A nanobody against a thioredoxin-like protein from Paracoccaceae

A phenylalanine on one of the target's helices lay at the middle of this binding site, with valine, methionine and isoleucine nearby and a short strand running alongside. The target was a thioredoxin-like fold domain-containing protein from unclassified Paracoccaceae, and the binder was a nanobody of 125 residues.

Target sequence: MRKLIQTTVTAVMIATAQASAAYELIMVEQQGCHYCERWKEEIGPIYPKTDVGMFAPIRMVDITNVDSTPEIAAAVVFTPTFIITDGERELTRMEGYMSEDFFWGVLEMILERETEFKATGR

Starting nanobody: QVQLQESGGGLVQAGGSLRLSCAASGGTISRYIVGWFRQAPGKEREFVAASLPDDRVTYYADSVRGRFTISRDNAKNTVYLEMNSLKPEDTAVYYCAAISRDILMVDRASIWDFWGQGTQVTVSS

Predicted structure:
């Protein structure tokens, strides 16, 4: 009489959580930049308190340090220039600053296009 | 290649209203920043209005704020400029323009990639 012993191996499926990229917004600035100072007055105090600002924290880089900033992929010819990174490399950039509404609108559009960012109420 | 064509220009009395249209072909404008410029005789082309792809975000030159409205209808692939309370100094050739880049200095004509041929608006006193 053959007795078959069945060993049931329970495979534990560990769902790997996909690590989110550590996004940043690099603001390239320089001394004497009028529009850089306007941004700092109009957006700067609010930025870290917004969903966008918590998703992509701001980091200031002086234009003289662009060559020593490995995330920045190309020369910067305007200040301010805002560079969206995944923490390792530049994804895209937006150049200049004119108004608060255009800044937020373009930045949210870029983040929804290039990342998993979702605006509040979505 | 996106191609733009303005229409709706004409002669109007001061205080009157006019609606300009800009039909796009050879591409869709739904991802473009769109805008309007104007050029009066003997003057440089000047910024009038711009709209992001999300048409709730707009920007206007100070000289037209409150009187002009930029809008778009992505289903018709068309951009509009509604002009109210027109003044003789609004007389110009009006140009529709578009850019696909993420550039915030929209008041500089040199950054815009695609242009229409223009439509004349004349405001009589």

All the structures were computer predictions, and every outcome came from evaluating the modelled interface, with nothing measured. Residues were numbered sequentially along each chain, without an antibody numbering scheme.

That phenylalanine was the target's F102. In the starting model, the binder's CDR2 loop gathered around it through L52, V57 and Y59. From CDR3, the binder's L104 lay between the helix and the strand, while its backbone and that of D102 hydrogen-bonded to the target's E95. Each design was made from the running best and compared with it, beginning with the starting nanobody.

Design 1. The replacement L52F, in CDR2, was predicted to be severely damaging. The leucine had rested against the target's helix at F102, G105 and V106, but with phenylalanine the model could not place the binder reliably. Both side chains are hydrophobic, so the trouble was probably the shape of the broad, rigid ring.

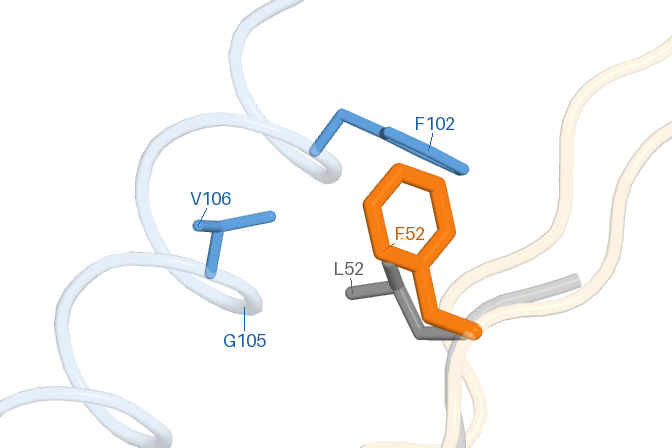
L52F laid onto the earlier pose near target F102, G105 and V106, with the old side chain in gray, the new one in orange and the target's residues in blue. In every panel, a dashed line is a polar contact in that particular model; only those that persist from model to model count as bonds in the text.

Design 2. With L104D in CDR3, the nanobody was far less likely to bind, by the model. The leucine had nestled among the target's M94, E95, G96, Y97, F103 and V106, and no dependable pose emerged without it. Burying a carboxylate costs it the water around it, and this largely nonpolar pocket presumably offered little in return.

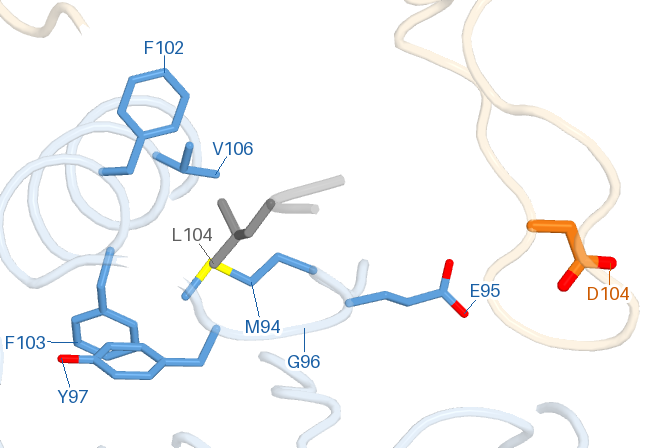
L104D superimposed on the earlier pose, among target residues including M94, E95, Y97, F103 and V106.

Design 3. S51N, in CDR2, was predicted to be tolerated, with little change either way. The serine had only grazed the target's F102, and the asparagine made no lasting contact, although the binder's I33 now leaned on that ring. The position seemed peripheral, and the replacement was not kept.

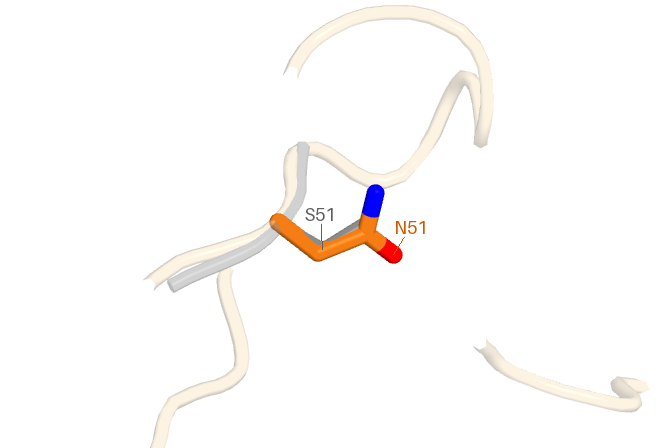
S51N, with no target residue near enough to be drawn.

Design 4. L104W made binding less likely, by the model. Where leucine had fitted between the target's M94 and F103, tryptophan left the binding arrangement uncertain. The largest side chain of all may simply have needed more room than the pocket had.

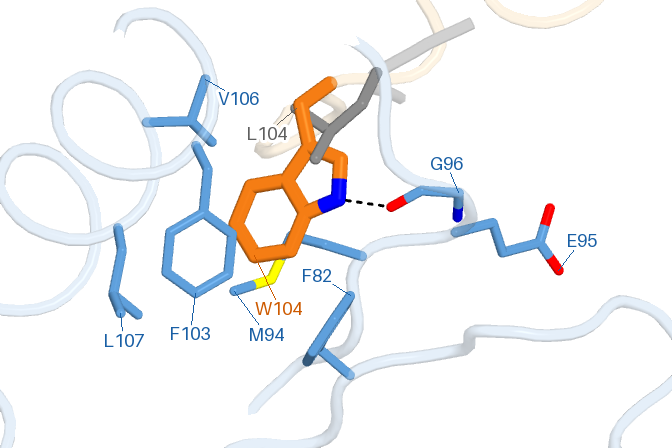
L104W beside target residues including F82, M94, F103 and V106.

Design 5. A50L in CDR2 and L104E in CDR3 were together predicted to be highly damaging. The alanine had just brushed the target's F102, whereas L104 had filled the pocket, and the pair gave no trustworthy complex. A charge in the pocket was the natural suspect after the aspartate result, but the extra bulk at position 50 could have contributed.

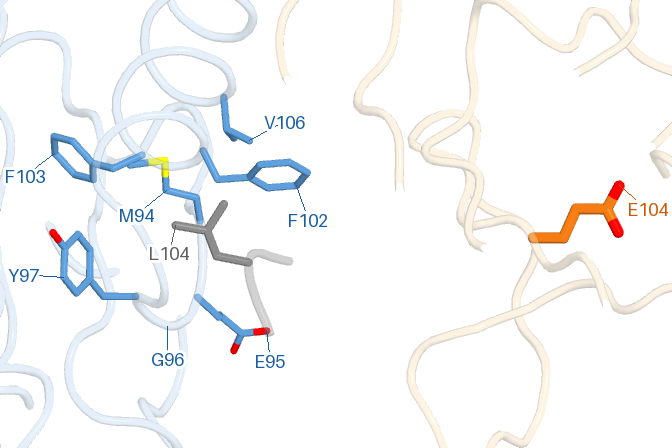
L104E overlaid on the earlier pose, with target M94, E95, Y97, F103 and V106 among its neighbours.

Design 6. The model rated L52N as damaging. Leucine's contacts with the target's F102, G105 and V106 gave way to an unsettled pose. Asparagine is close to leucine in size, which suggested that its polar amide was ill suited to this greasy face of the helix.

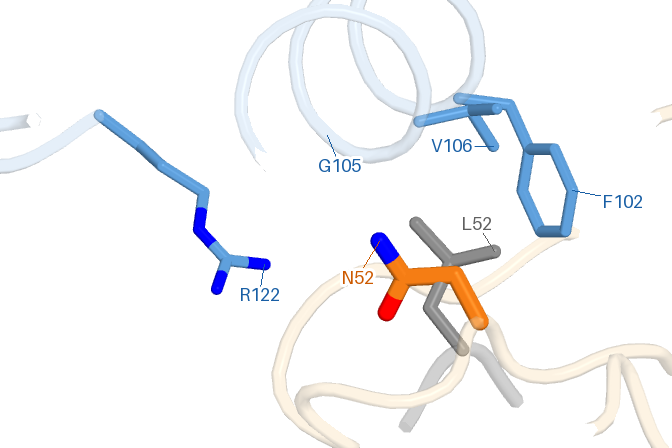
L52N with target F102, G105, V106 and R122.

Design 7. I103Y, in CDR3, left the nanobody less likely to bind, by the model. The isoleucine had scarcely reached the target's E95, yet the tyrosine variant had no well-defined pose. So slight a contact did not explain the loss. Perhaps the ring disturbed the loop, since the neighbours on both sides made backbone hydrogen bonds to the target.

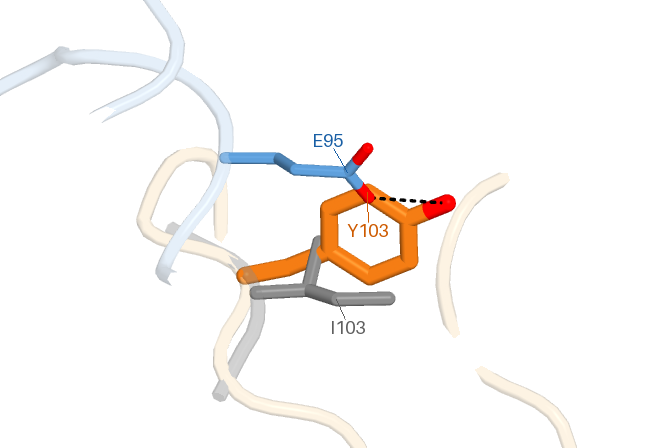
I103Y next to target E95.

Design 8. The CDR3 replacements I103R and V106H were predicted to be very damaging in combination. The binder's I103 had lain at the fringe by the target's E95, and the binder's V106 had covered the target's M98 and F102. Afterwards the model found no convincing way to dock the two proteins. A polar histidine may have suited that hydrophobic patch poorly, though its effect could not be separated from the arginine's.

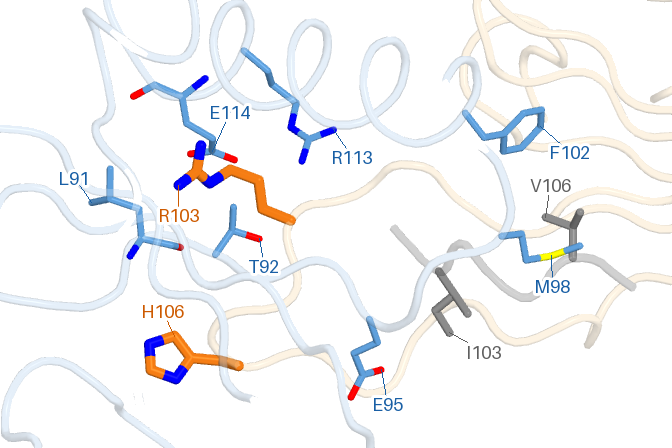
V106H and I103R placed on the earlier pose, near target residues including E95, M98, F102 and R113.

Design 9. For L52D, the model made binding much less likely. Leucine's seat on the target's F102, G105 and V106 was replaced by no reliable pose. Aspartate did more harm than the similarly shaped asparagine, as would be expected if a full charge were harder to bury there than a neutral amide.

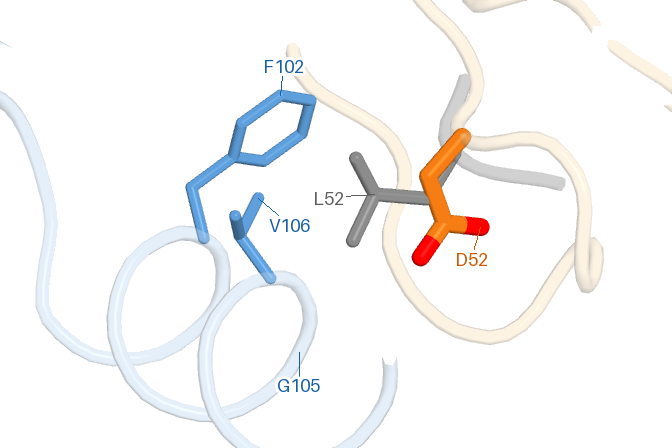
L52D set onto the earlier pose against target F102, G105 and V106.

Design 10. T58S in CDR2, together with L104I, was predicted to be tolerated, leaving matters about level. The serine gave up threonine's faint contact with the target's F102. The isoleucine kept the backbone hydrogen bond to the target's E95 and most of leucine's packing, and also reached F82 and F102, while the binder's R56 settled against the target's M109. The pocket apparently accepted another aliphatic side chain of the same size, but the pair was not carried forward.

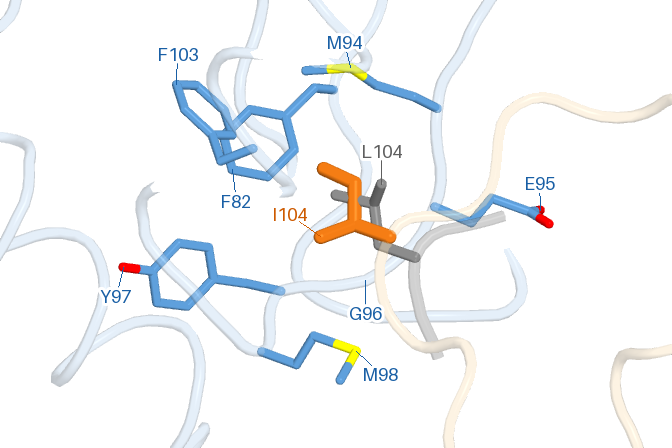
L104I surrounded by target residues including F82, M94, Y97 and F103.

Design 11. Combining L104P with R108L in CDR3 was predicted to do great damage. The arginine had made only glancing contact with the target's F78, the leucine had occupied the pocket, and the new complex could not be modelled with confidence. Proline has no backbone NH to donate and restricts a loop's shape, so it may have upset the pairing with the target's E95. The share due to R108L remained unknown.

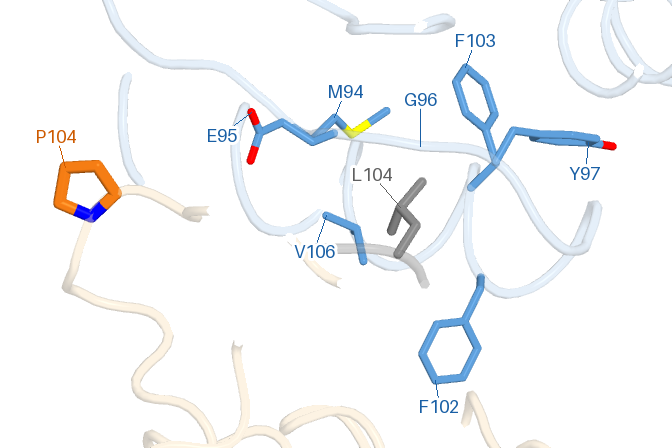
L104P mapped onto the earlier pose, near target residues including M94, E95, G96 and F103.

Design 12. L104Y was far less likely to bind than the running best, by the model. Leucine's fit against the target's M94, Y97, F103 and V106 was again exchanged for an uncertain pose. Taken with tryptophan and isoleucine, this pointed to a pocket sized for a compact aliphatic group.

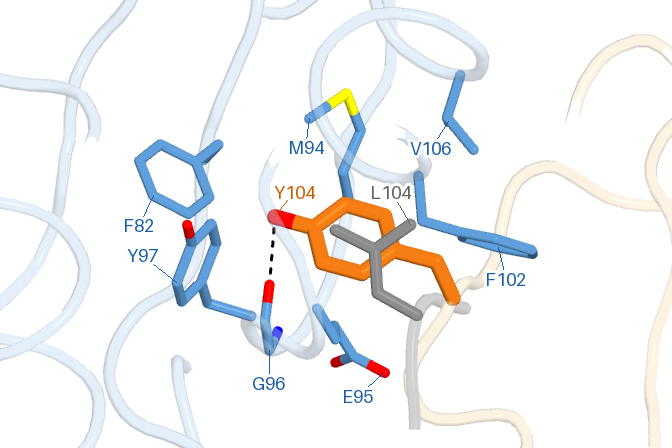
L104Y among target residues including F82, M94, Y97, F102 and V106.

Design 13. D102I, in CDR3, was predicted to be advantageous. The aspartate had formed a salt bridge with the target's R113 while lying against M94, V106 and I110. Isoleucine lost the bridge and the V106 contact, but kept M94, I110 and the backbone hydrogen bond to E95. A hydrophobic side chain in those nonpolar surroundings was apparently worth more than the ion pair. This design became the running best.

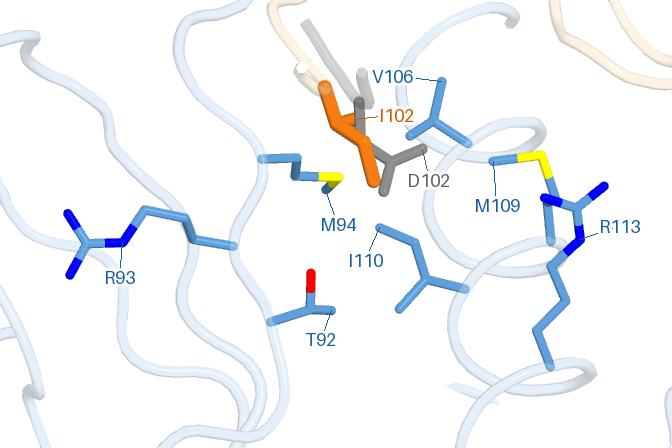
D102I with target residues including M94, V106, I110 and R113.

Design 14. With P53K in CDR2 and I103S in CDR3, the nanobody was more likely to bind, by the model. The proline had pressed on the target's M109 and the isoleucine on its E95, whereas the lysine only skimmed R113 and the serine only skimmed E95 and F102. The gains lay elsewhere, as the binder's L52 and V57 met the target's M109 and its L104 gained contact with M94. The loops may have seated themselves better, though neither replacement could be credited alone. Both joined the running best.

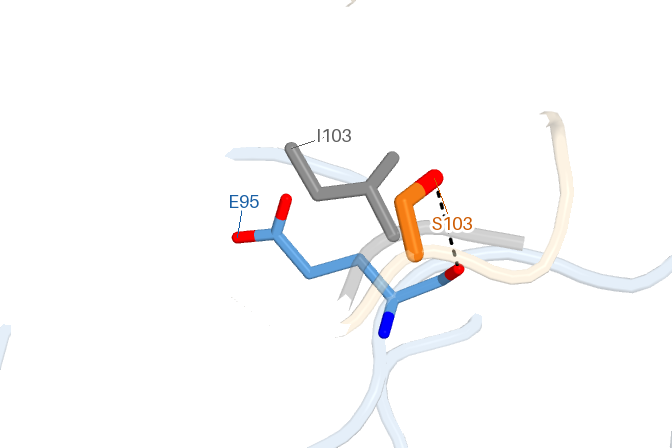
I103S alongside target E95.

Design 15. L52M was predicted to be strongly advantageous. Methionine touched the same target residues as the leucine before it, F102, V106 and M109, and the binder's V57 added contact with the target's V106. That modest change did not fully account for so large a gain. Plausibly, a flexible, unbranched, nonpolar chain could mould itself to the helix in a way the ring and the polar groups could not. The methionine was carried forward.

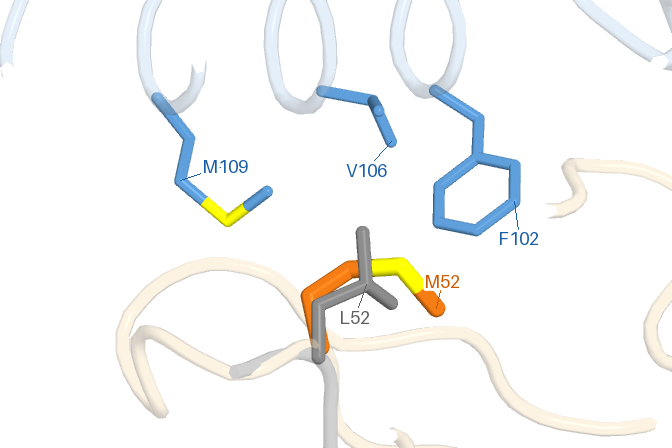
L52M against target F102, V106 and M109.

Design 16. The CDR2 pair M52V and V57F was predicted to be severely damaging. Valine at 52 kept methionine's partners and added the target's G105, but the phenylalanine at 57 left F102 and V106 to lie on D101, W104 and G105. The binder's I33 and A50 picked up the target's F102, and its K53 formed a salt bridge with E108. Against that, the binder's D54 lost the target's M109, and the salt bridges from its R56 to E112 and its R101 to E95 disappeared. The binder seemed to have shifted on the helix, through either replacement or both, and the running best stood.

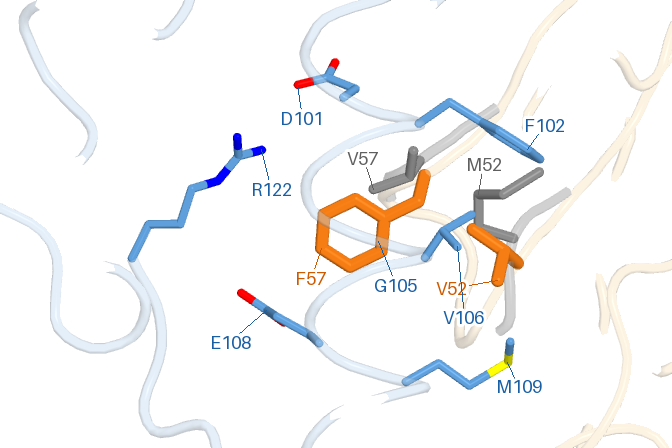
V57F and M52V, with the old binder laid onto the new pose, near target residues including D101, F102, G105, V106 and M109.

Design 17. V106Q and D107M, both in CDR3, made binding far less likely, by the model. The glutamine still lay on the target's F102 and the methionine on its M98, like the residues they replaced, and the binder's V57 lost the target's V106. These contacts explained little of the drop. A polar amide on the aromatic ring was one possible cause, but neither replacement was tried alone.

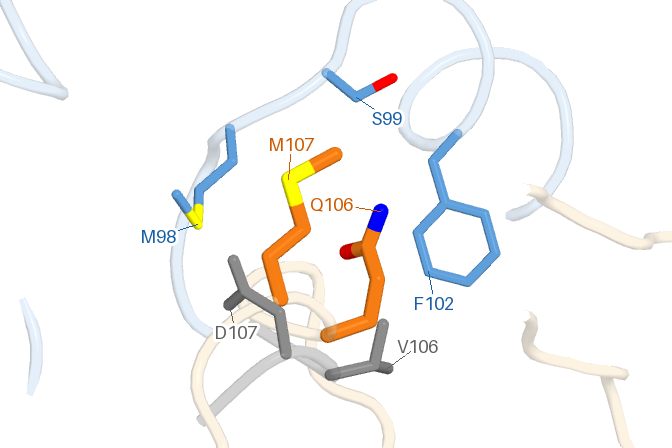
V106Q and D107M near target M98, S99 and F102.

The best design overall was design 15, which carried L52M, P53K, D102I and I103S. It had a confidently modelled interface and was predicted to be far more likely to bind than the starting nanobody.

Final nanobody: QVQLQESGGGLVQAGGSLRLSCAASGGTISRYIVGWFRQAPGKEREFVAASMKDDRVTYYADSVRGRFTISRDNAKNTVYLEMNSLKPEDTAVYYCAAISRISLMVDRASIWDFWGQGTQVTVSS

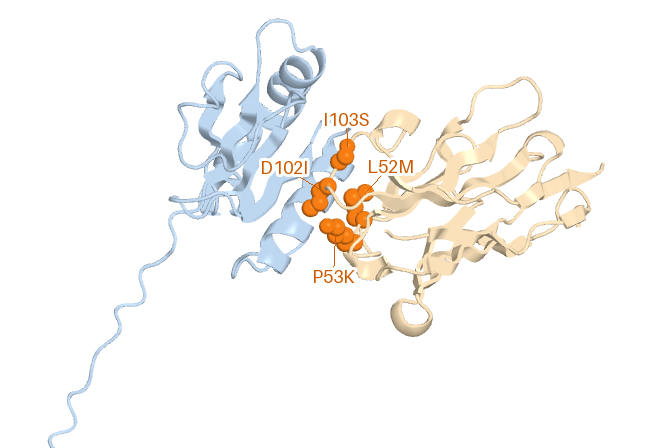
The whole final complex, with the target in pale blue, the binder in pale orange and the side chains that differ from the start as orange spheres.

What the predictions favored against this target was closely fitted hydrophobic packing, held alongside backbone hydrogen bonds to the target's E95. Binder position 104 called for leucine or isoleucine in the pocket by the target's M94, Y97 and F103. Position 102 did better with isoleucine on the target's M94 and I110 than with a salt bridge to R113. Position 52 did best with methionine across the target's F102, V106 and M109.

Around these anchors, the best model kept the binder's V57, Y59 and V106 on the target's F102, and the binder's M105 on the target's F78, Y97 and M98. Its salt bridges joined the binder's R56 and R101 to the target's E112 and E95, though their worth was never tested directly.

The predictions argued against aromatic rings or acidic groups at binder positions 52 and 104, asparagine at 52 and tyrosine at 103. With less certainty, because they came only in pairs, they also counted against proline at 104, valine at 52, phenylalanine at 57 and polar side chains at 106.